Biochemist: The target is an Asp23/Gls24 family envelope stress response protein from the Bacteroidota/Chlorobiota group.

Target sequence: MAVLGSDISIDLHIVGDVELDTIRGIVQNNGRLRPELAKDLRRAIEDTTRDIIEDAGVTGCTLSVNLSLVEETVPGAPRQRVDARLDVEGDRSQLAAVDNALDTPKRARISDAAEACLDERLQERGLTDVVDCTVIVPPVQFR

Starting antibody Fv: VH: QVQLVQSGAEVKKPGASVKVSCETSGYNIEYYIISWVRQAPGHGLEWMGWILQKYNYINYAQKLQGRVTMTTDTSTSTAYMELRSLRSDDTAVYYCARNYLFTRSLGYWGQGTLVTVSS VL: DIQMTQSPSSVSASVGDRVTITCRASQGVRKKLAWFQHKPGKAPKLLIYARKNLESGVPSRFSGSGSGTDFTLTISSLQPEDFATYYCQQYHLEGFTFGQGTRLEIK

A model of the two together, with the target as the first chain:
């Protein structure tokens, strides 16, 4: 058994007149990732990835997504970041097929699914014009 | 201050290759997307691809897949675009451009490099 | 690749006129839509990002709107320096494709 993974970056950026603490409140409460957002993000990433893998004819892999809040260390770049570690566990022939299936268009579907979770929160809070969300899903690599 | 300075104009024959450089300053090239965009005479802007070095994440325009290679050299803060098997319709001004992690589109541009492909 | 279709191909207008340019994406691009101004002999200039946000130094007569697949650039009172070709661009992760351009000529 081996593991193929992607270190997904979820970024909320200020693009209008809003305070950083407002965008922090979208993803966290008292320094903790909001549980319902975490559940929705995990489901969106896992379900989309599973659909892609199964459409490519691969079954029996184990998917997991682990989320963490990231302390911002880049000065002058006001944003809130969440990291999502996506892991796919399987045998080497399964994972070679997964690697081939998760091309750039397919990874963009995973990005869209995660962005939709954040867009719902932005819309609920009336922030869609002042906050932008970017989700980067890098190419998968063996761990 | 962010600057992107490109290599000079080139004249090539069909079948040859060209490699355009884009020397960057004022930021860490590893953490920003570098895009390459071209404009043939009488045509609009055409996106060629981008590279994000931090994640080894490269995306090429579908029509150029197999003919183009984009790289960075972090020690010299320089991005490169190589286009192989040149044809006359590759005659264009080639630009490098930078955006910040997909949050703003291409806000910083190089001055452009004219590549002429003629027999 | 996401296809971007601009309309119209060209516009002839007078100083002070209101000009509207539209852009349609073949798939949804959410808010990741930019507008560029391009003049001969110069690099393209970013005007608007995230569908409606003005880049620093861009005059307030420029505005953007839209979402999903349909987007609009408006110049509320055309100035002589606005003679240029205008491009929409989507910058979603599937690629950064441009519209074919709209040439704006000022009488």
């Amino acid at each position: 058994m081996a593991v193929l993974g992607s270190d997904i970056s979820i970024d909320l950026h200020i693009v209008g007149d809003v305070e950083l603490d407002t965008i922090r409140g979208i993803v966290q409460n008292n320094g903790r990732l909001r549980p319902e957002l975490a559940k929705d993000l995990r489901r969106a990433i896992e379900d989309t990835t599973r659909d892609i893998i199964e459409d490519a004819g691969v079954t029996g892999c184990t998917l997991s997504v682990n989320l963490s809040l990231v302390e911002e260390t880049v000065p002058g770049a006001p944003r809130q970041r969440v990291d999502a570690r996506l892991d796919v566990e399987g045998d080497r022939s399964q994972l070679a097929a997964v690697d081939n299936a998760l091309d750039t268009p397919k990874r963009a579907r995973i990005s869209d699914a995660a962005e939709a979770c954040l867009d719902e929160r932005l819309q609920e809070r009336g922030l869609t014009d002042v906050v932008d969300c970017t989700v980067i899903v890098p190419p998968v690599q063996f761990r | 201050q962010v600057q992107l300075v490109q290599s000079g104009a080139e004249v090539k024959k069909p079948g040859a290759s060209v490699k355009v450089s884009c020397e960057t300053s004022g930021y860490n090239i590893e953490y920003y997307i570098i895009s390459w965009v071209r404009q043939a005479p009488g045509h609009g802007l055409e996106w060629m691809g981008w590279i994000l070095q931090k994640y080894n994440y490269i995306n090429y325009a579908q029509k150029l897949q197999g003919r183009v290679t984009m790289t960075t050299d972090t020690s010299t803060s320089t991005a490169y675009m190589e286009l192989r098997s040149l044809r006359s319709d590759d005659t264009a001004v080639y630009y490098c451009a930078r955006n910040y992690l997909f949050t703003r589109s291409l806000g910083y541009w190089g001055q452009g490099t004219l590549v002429t492909v003629s027999s | 690749d996401i296809q971007m279709t601009q309309s119209p191909s060209s516009v002839s207008a007078s100083v002070g006129d209101r000009v509207t340019i539209t852009c349609r994406a073949s798939q949804g691009v959410r808010k990741k839509l930019a507008w560029f101004q391009h003049k001969p002999g110069k690099a393209p200039k970013l005007l608007i990002y995230a569908r409606k946000n003005l880049e620093s130094g861009v005059p307030s007569r420029f505005s953007g709107s839209g979402s999903g697949t349909d987007f609009t650039l408006t110049i509320s009172s055309l100035q002589p320096e606005d003679f240029a070709t205008y491009y929409c661009q989507q910058y979603h992760l599937e690629g950064f494709t441009f519209g074919q351009g709209t040439r704006l000529e000022i009488k």

Structural biologist: Every structure and binding outcome here is computed, not measured.

Biochemist: Numbering each chain sequentially, what does VL K32->H do?

Structural biologist: The lysine hydrogen-bonds to the target's T134 and C133 backbone. With histidine, predicted affinity falls sharply. No reliable pose emerges, but histidine is shorter and mostly uncharged, so it probably suits this acidic part of the target poorly.

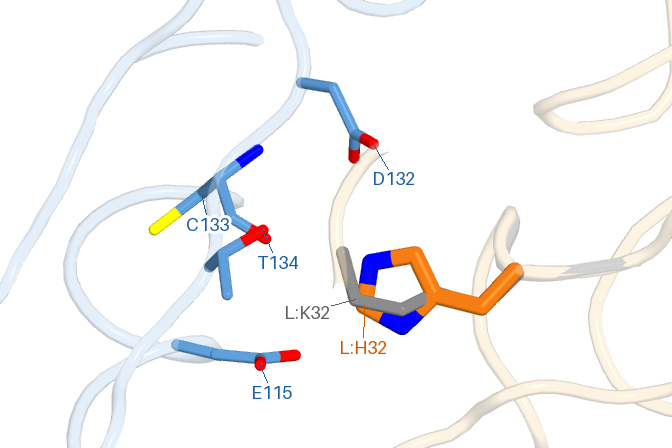
VL K32->H, overlaid on the earlier pose, with the old side chain gray, the new one orange and target E115, D132, C133 and T134 blue. Here and below, any dashes link polar atoms that lie close in one sampled model; the text goes by what most predictions agree on, which may be fewer bonds.

Biochemist: What about VH Y57->F?

Structural biologist: The tyrosine rests against target I136, P138 and P139. The replacement is predicted to be harmful, and the candidate's placement is uncertain. Only the hydroxyl is removed, which suggests that its polarity or extra reach matters.

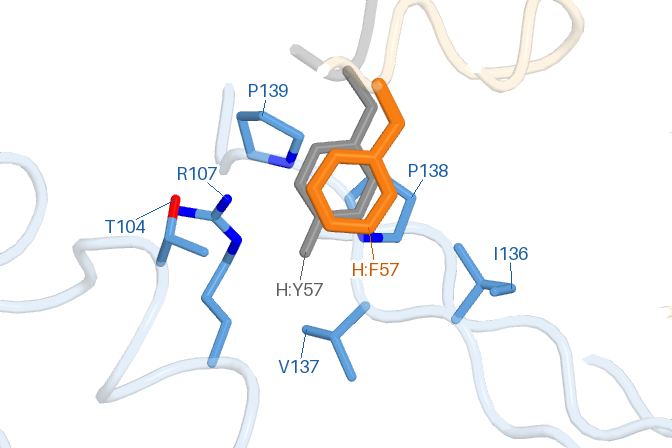
VH Y57->F beside target I136, P138 and P139.

Biochemist: And VH N59->S?

Structural biologist: The asparagine only grazes target T104. Computed binding stays about level. Serine makes no lasting contact, so little seems to be at stake, and asparagine is retained.

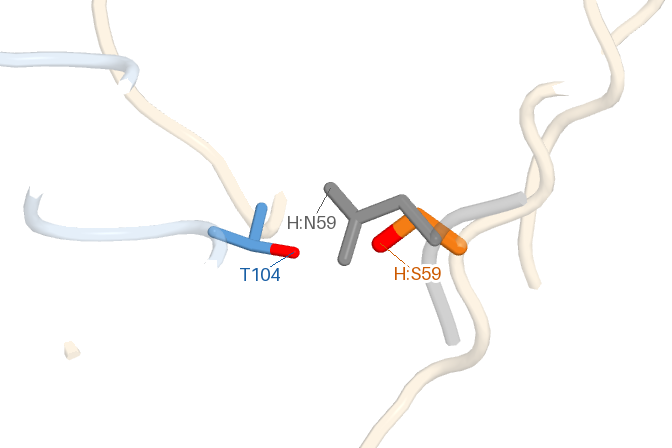
VH N59->S near target T104.

Biochemist: What happens with VL R30->E?

Structural biologist: The arginine lies along a target helix, forming salt bridges with D112, E115 and D119, hydrogen-bonding to the D112 backbone and touching A116. The modelled interface deteriorates severely. There is no dependable pose, but glutamate would put a negative charge among carboxylates that likely repel it.

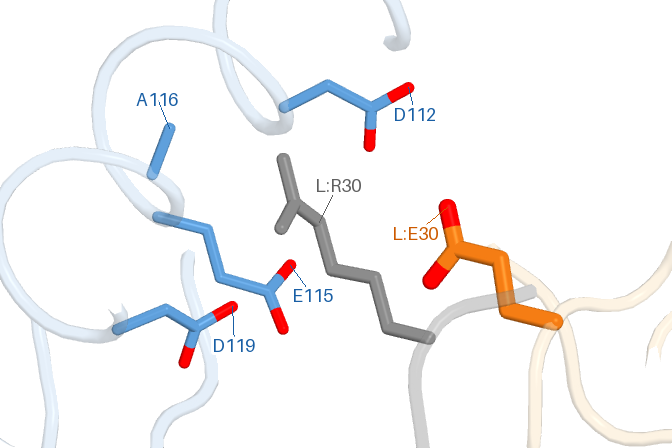
VL R30->E with target D112, E115, A116 and D119.

Biochemist: How does VH F102->T fare?

Structural biologist: This CDR-H3 ring covers T134 and I136 on a target strand. Predicted affinity decreases greatly. The new contacts are unclear, though a small, polar threonine presumably cannot bury the same surface.

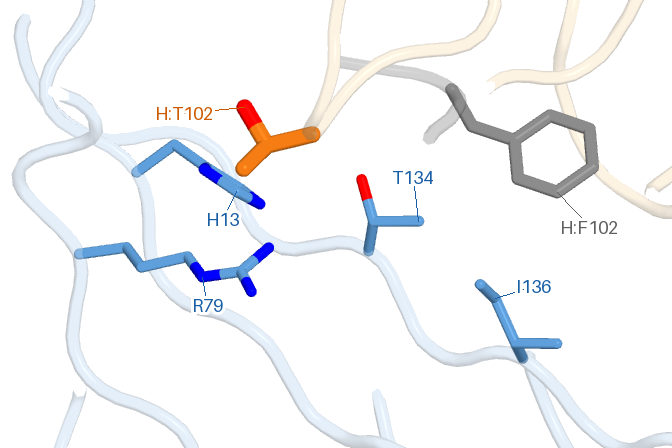
VH F102->T, overlaid on the earlier pose, with target H13, R79, T134 and I136.

Biochemist: What about VL R30->M?

Structural biologist: This is again the arginine that pairs with target D112, E115 and D119. Computed binding goes down, though less than with glutamate, and the pose is unsettled. The order suggests that charge is what counts: neutral methionine forfeits the attraction, while glutamate adds repulsion.

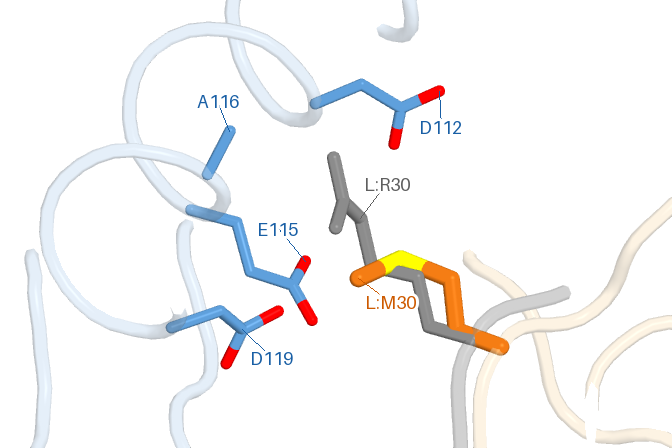
VL R30->M with target D112, E115, A116 and D119.

Biochemist: And VL R51->L?

Structural biologist: That arginine forms a salt bridge with D129 in a target loop. Predicted affinity falls. The candidate cannot be placed with confidence, but leucine has no charge to offer, so the lost pairing is the likely cause.

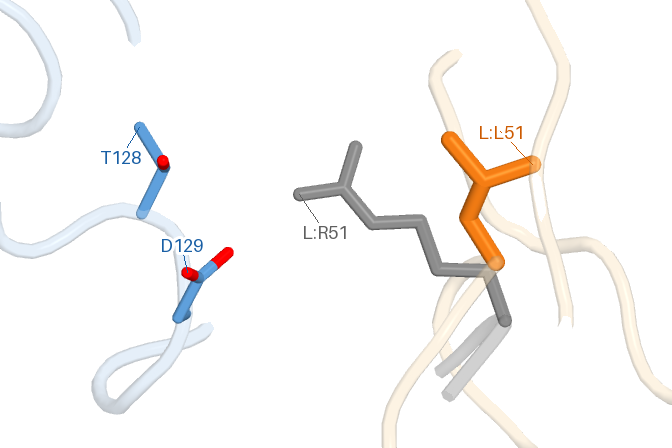
VL R51->L beside target T128 and D129.

Biochemist: What does VL H92->V do?

Structural biologist: The histidine hydrogen-bonds to target D112. With valine, the modelled interface deteriorates. Valine finds no stable partner, although VH N59 now leans on target T104. A polar side chain seems better suited to facing the acidic helix.

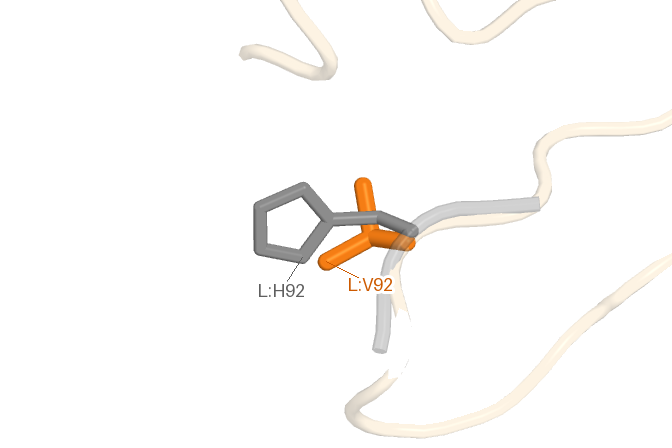
VL H92->V, with the old binder overlaid on the new pose and no target residue near enough to draw.

Biochemist: And next door, VL L93->F?

Structural biologist: The leucine lightly brushes target A108, S111 and V135. Phenylalanine is predicted to be harmful. Without a trustworthy pose, the contacts don't explain why, though the larger, rigid ring may not fit between helix and strand.

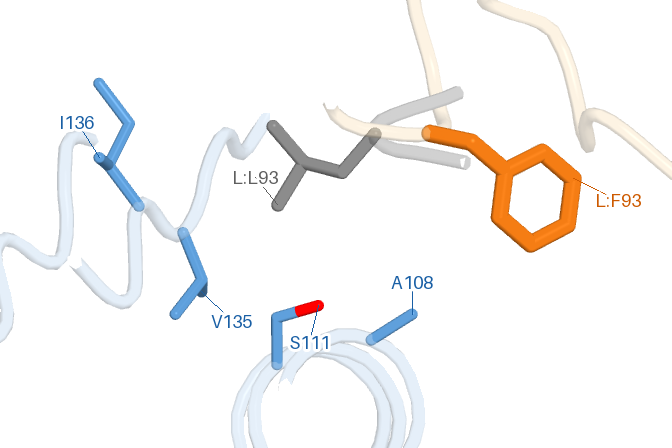
VL L93->F among target A108, S111, V135 and I136.

Biochemist: How about VH K54->V?

Structural biologist: The lysine sits near another positive charge, target R81. The replacement is predicted to be harmless, but brings no gain and is not kept. Valine makes no persistent contact, while VL E94 picks up target P105. Any repulsion from the lysine apparently costs little.

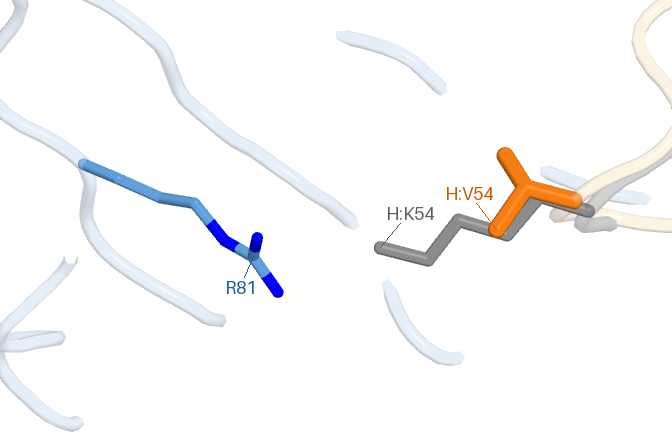
VH K54->V near target R81.

Biochemist: What happens with VH Y57->G?

Structural biologist: The tyrosine ring lies on target I136, P138 and P139. Computed binding goes down steeply, and no convincing pose remains. Glycine fares worse than phenylalanine, probably because it leaves that hydrophobic patch uncovered and may also loosen CDR-H2.

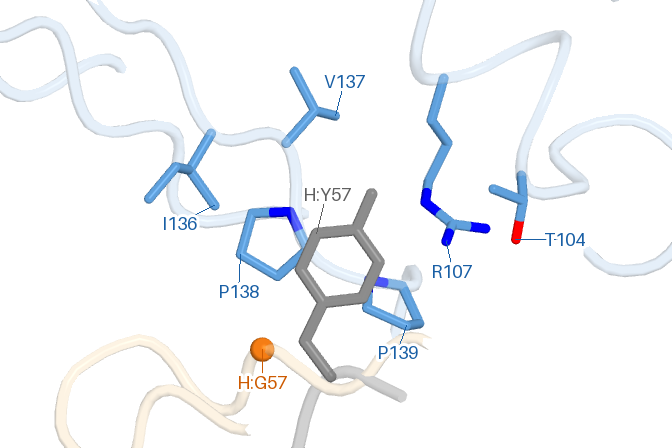
VH Y57->G beside target I136, P138 and P139.

Biochemist: And VL K31->R?

Structural biologist: The lysine touches target T128 and hydrogen-bonds to the backbone of T128 and V131. Predicted affinity rises sharply, making this candidate the best design so far. Arginine still touches T128 but trades the backbone bonds for a salt bridge with target D119, while VL H92 loses its bond to target D112. The longer side chain and broad charged tip probably bring the helix within reach.

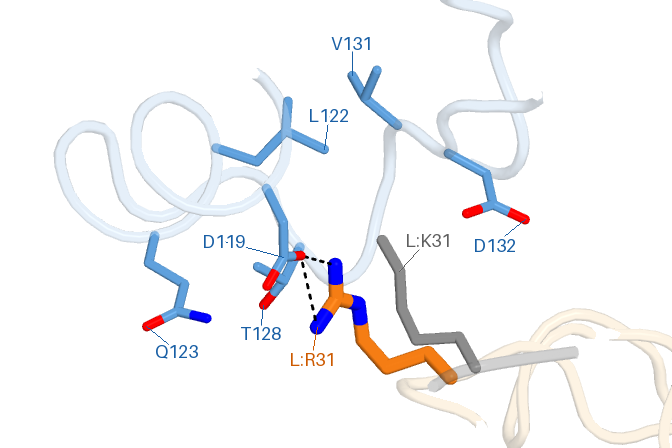
VL K31->R with target D119, T128, V131 and D132.

Biochemist: With VL R31 carried forward, what does VL K32->H do?

Structural biologist: Here the lysine forms a salt bridge with target E115 and hydrogen-bonds to the C133 backbone. The modelled interface deteriorates badly. Histidine keeps the backbone bond and adds one to target D132, and VL E94 gains contact with target T104, but the salt bridge is gone. Hydrogen bonds alone seem a poor substitute for the positive charge.

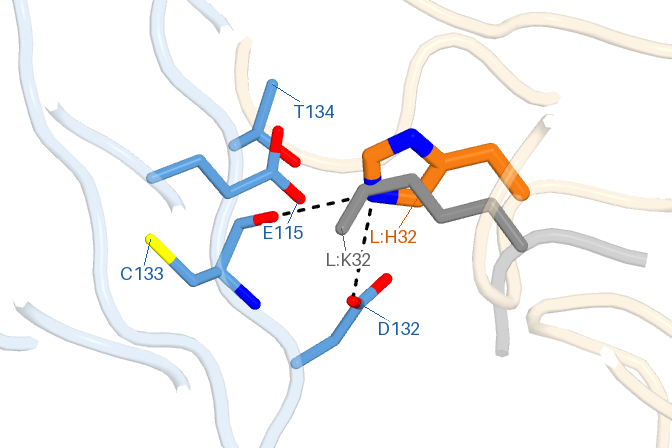
VL K32->H with target E115, D132, C133 and T134.

Biochemist: What about VL E94->Y?

Structural biologist: The glutamate only skims target T104, P105 and A108. Computed binding goes up, and this becomes the best design so far. Tyrosine settles against T104 and A108. Its ring likely covers these small helix residues better, and shedding a negative charge near an acidic surface may also help.

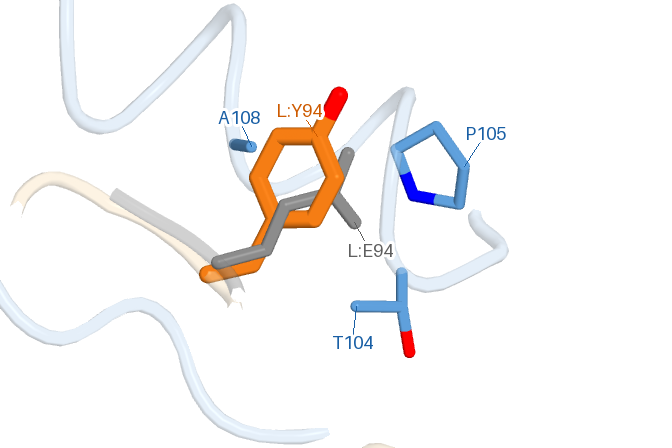
VL E94->Y beside target T104, P105 and A108.

Biochemist: On that design, how does VL R31->K fare?

Structural biologist: The arginine now forms salt bridges with target D119 and D132, and both touches T128 and bonds to its backbone. Predicted affinity decreases greatly, so arginine stays. Lysine bonds to the target's T128 and V131 backbone and touches D132, but makes neither salt bridge. Elsewhere, VH Y100 engages target R79 and VL K32 bonds to target T134, while VL L93 loses target D112. Since the charge is unchanged, arginine's reach and shape appear to matter.

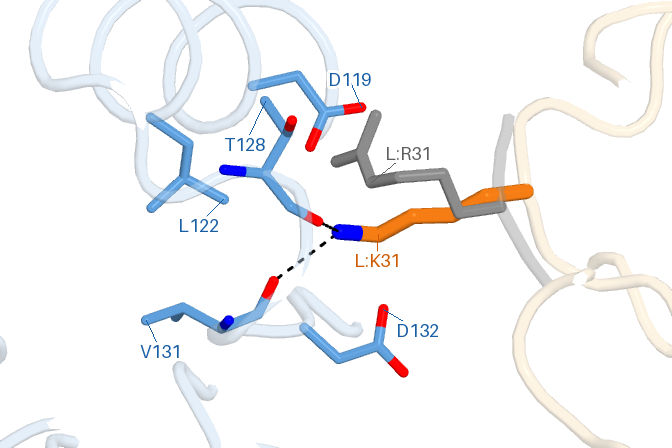
VL R31->K with target D119, T128, V131 and D132.

Biochemist: And VH Y57->W?

Structural biologist: The tyrosine still sits on target I136, P138 and P139. The modelled interface improves, giving a new best design so far. Tryptophan keeps those contacts, extends to target R107 and V137, and hydrogen-bonds to T104. A large ring with a polar group seems to suit the site, which also fits the phenylalanine and glycine results. Other contacts shift too: VH T103 gains target T134 and VL R51 bonds to the target's T128 backbone, while VH Y55 loses target I136 and VL Y49 loses target V15.

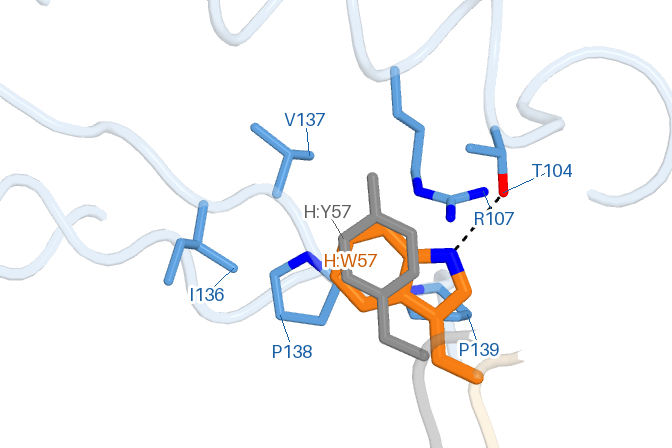
VH Y57->W with target T104, R107 and I136 through P139.

Biochemist: What does VH R104->F do?

Structural biologist: This arginine has no consistent contact with the target. Predicted affinity is essentially unchanged, so the replacement is not kept. Phenylalanine reaches target I136 and VL Y49 regains target V15. However, VH T103 and VL R30 lose their packing against target T134 and D119, respectively, and VL R51 loses its backbone bond to target T128. The gains and losses may simply cancel.

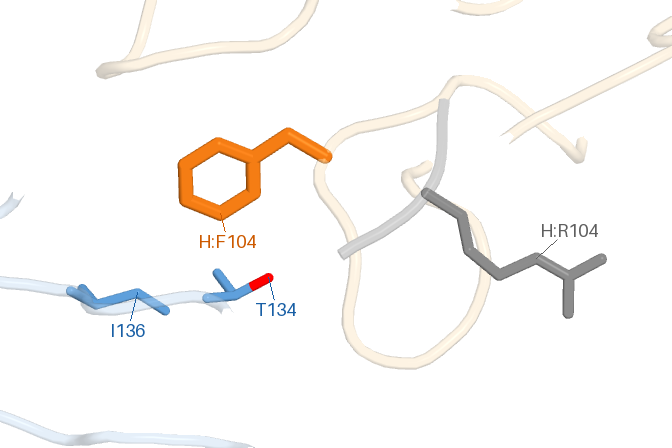
VH R104->F near target T134 and I136, with the old binder overlaid on the new pose.

Biochemist: Which design is best overall?

Structural biologist: The one with VL K31->R + VL E94->Y + VH Y57->W. Its predicted affinity is far above that of the start, and its interface is modelled with confidence.

Its sequence is: VH: QVQLVQSGAEVKKPGASVKVSCETSGYNIEYYIISWVRQAPGHGLEWMGWILQKYNWINYAQKLQGRVTMTTDTSTSTAYMELRSLRSDDTAVYYCARNYLFTRSLGYWGQGTLVTVSS VL: DIQMTQSPSSVSASVGDRVTITCRASQGVRRKLAWFQHKPGKAPKLLIYARKNLESGVPSRFSGSGSGTDFTLTISSLQPEDFATYYCQQYHLYGFTFGQGTRLEIK

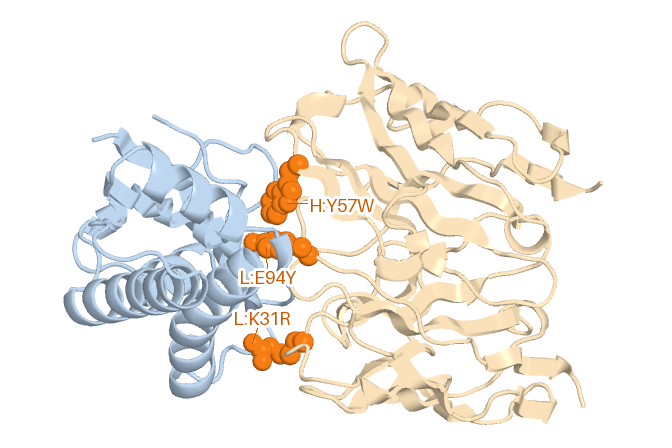
The whole final complex, with the target pale blue, the binder pale orange and the side chains that differ from the start as orange spheres.

Biochemist: So what does this target want from a binder?

Structural biologist: The predictions favor positive charges on VL facing the target's acidic helix and the nearby loop and strand. That means arginine at VL 30 for target D112, E115 and D119, arginine at VL 31 for D119, lysine at VL 32 for the strand from D132 to T134, and arginine at VL 51 for D129.

They also favor aromatic rings over the less polar surfaces: tryptophan at VH 57 across target I136 to P139, phenylalanine at VH 102 on I136, and tyrosine at VL 94 against T104 and A108. The replacements tried at VH 54, 59 and 104 make little difference.

They argue against removing or reversing those positive charges, using lysine at VL 31, shrinking the side chains at VH 57 or 102, swapping the polar VL H92 for valine, or enlarging VL L93 to phenylalanine.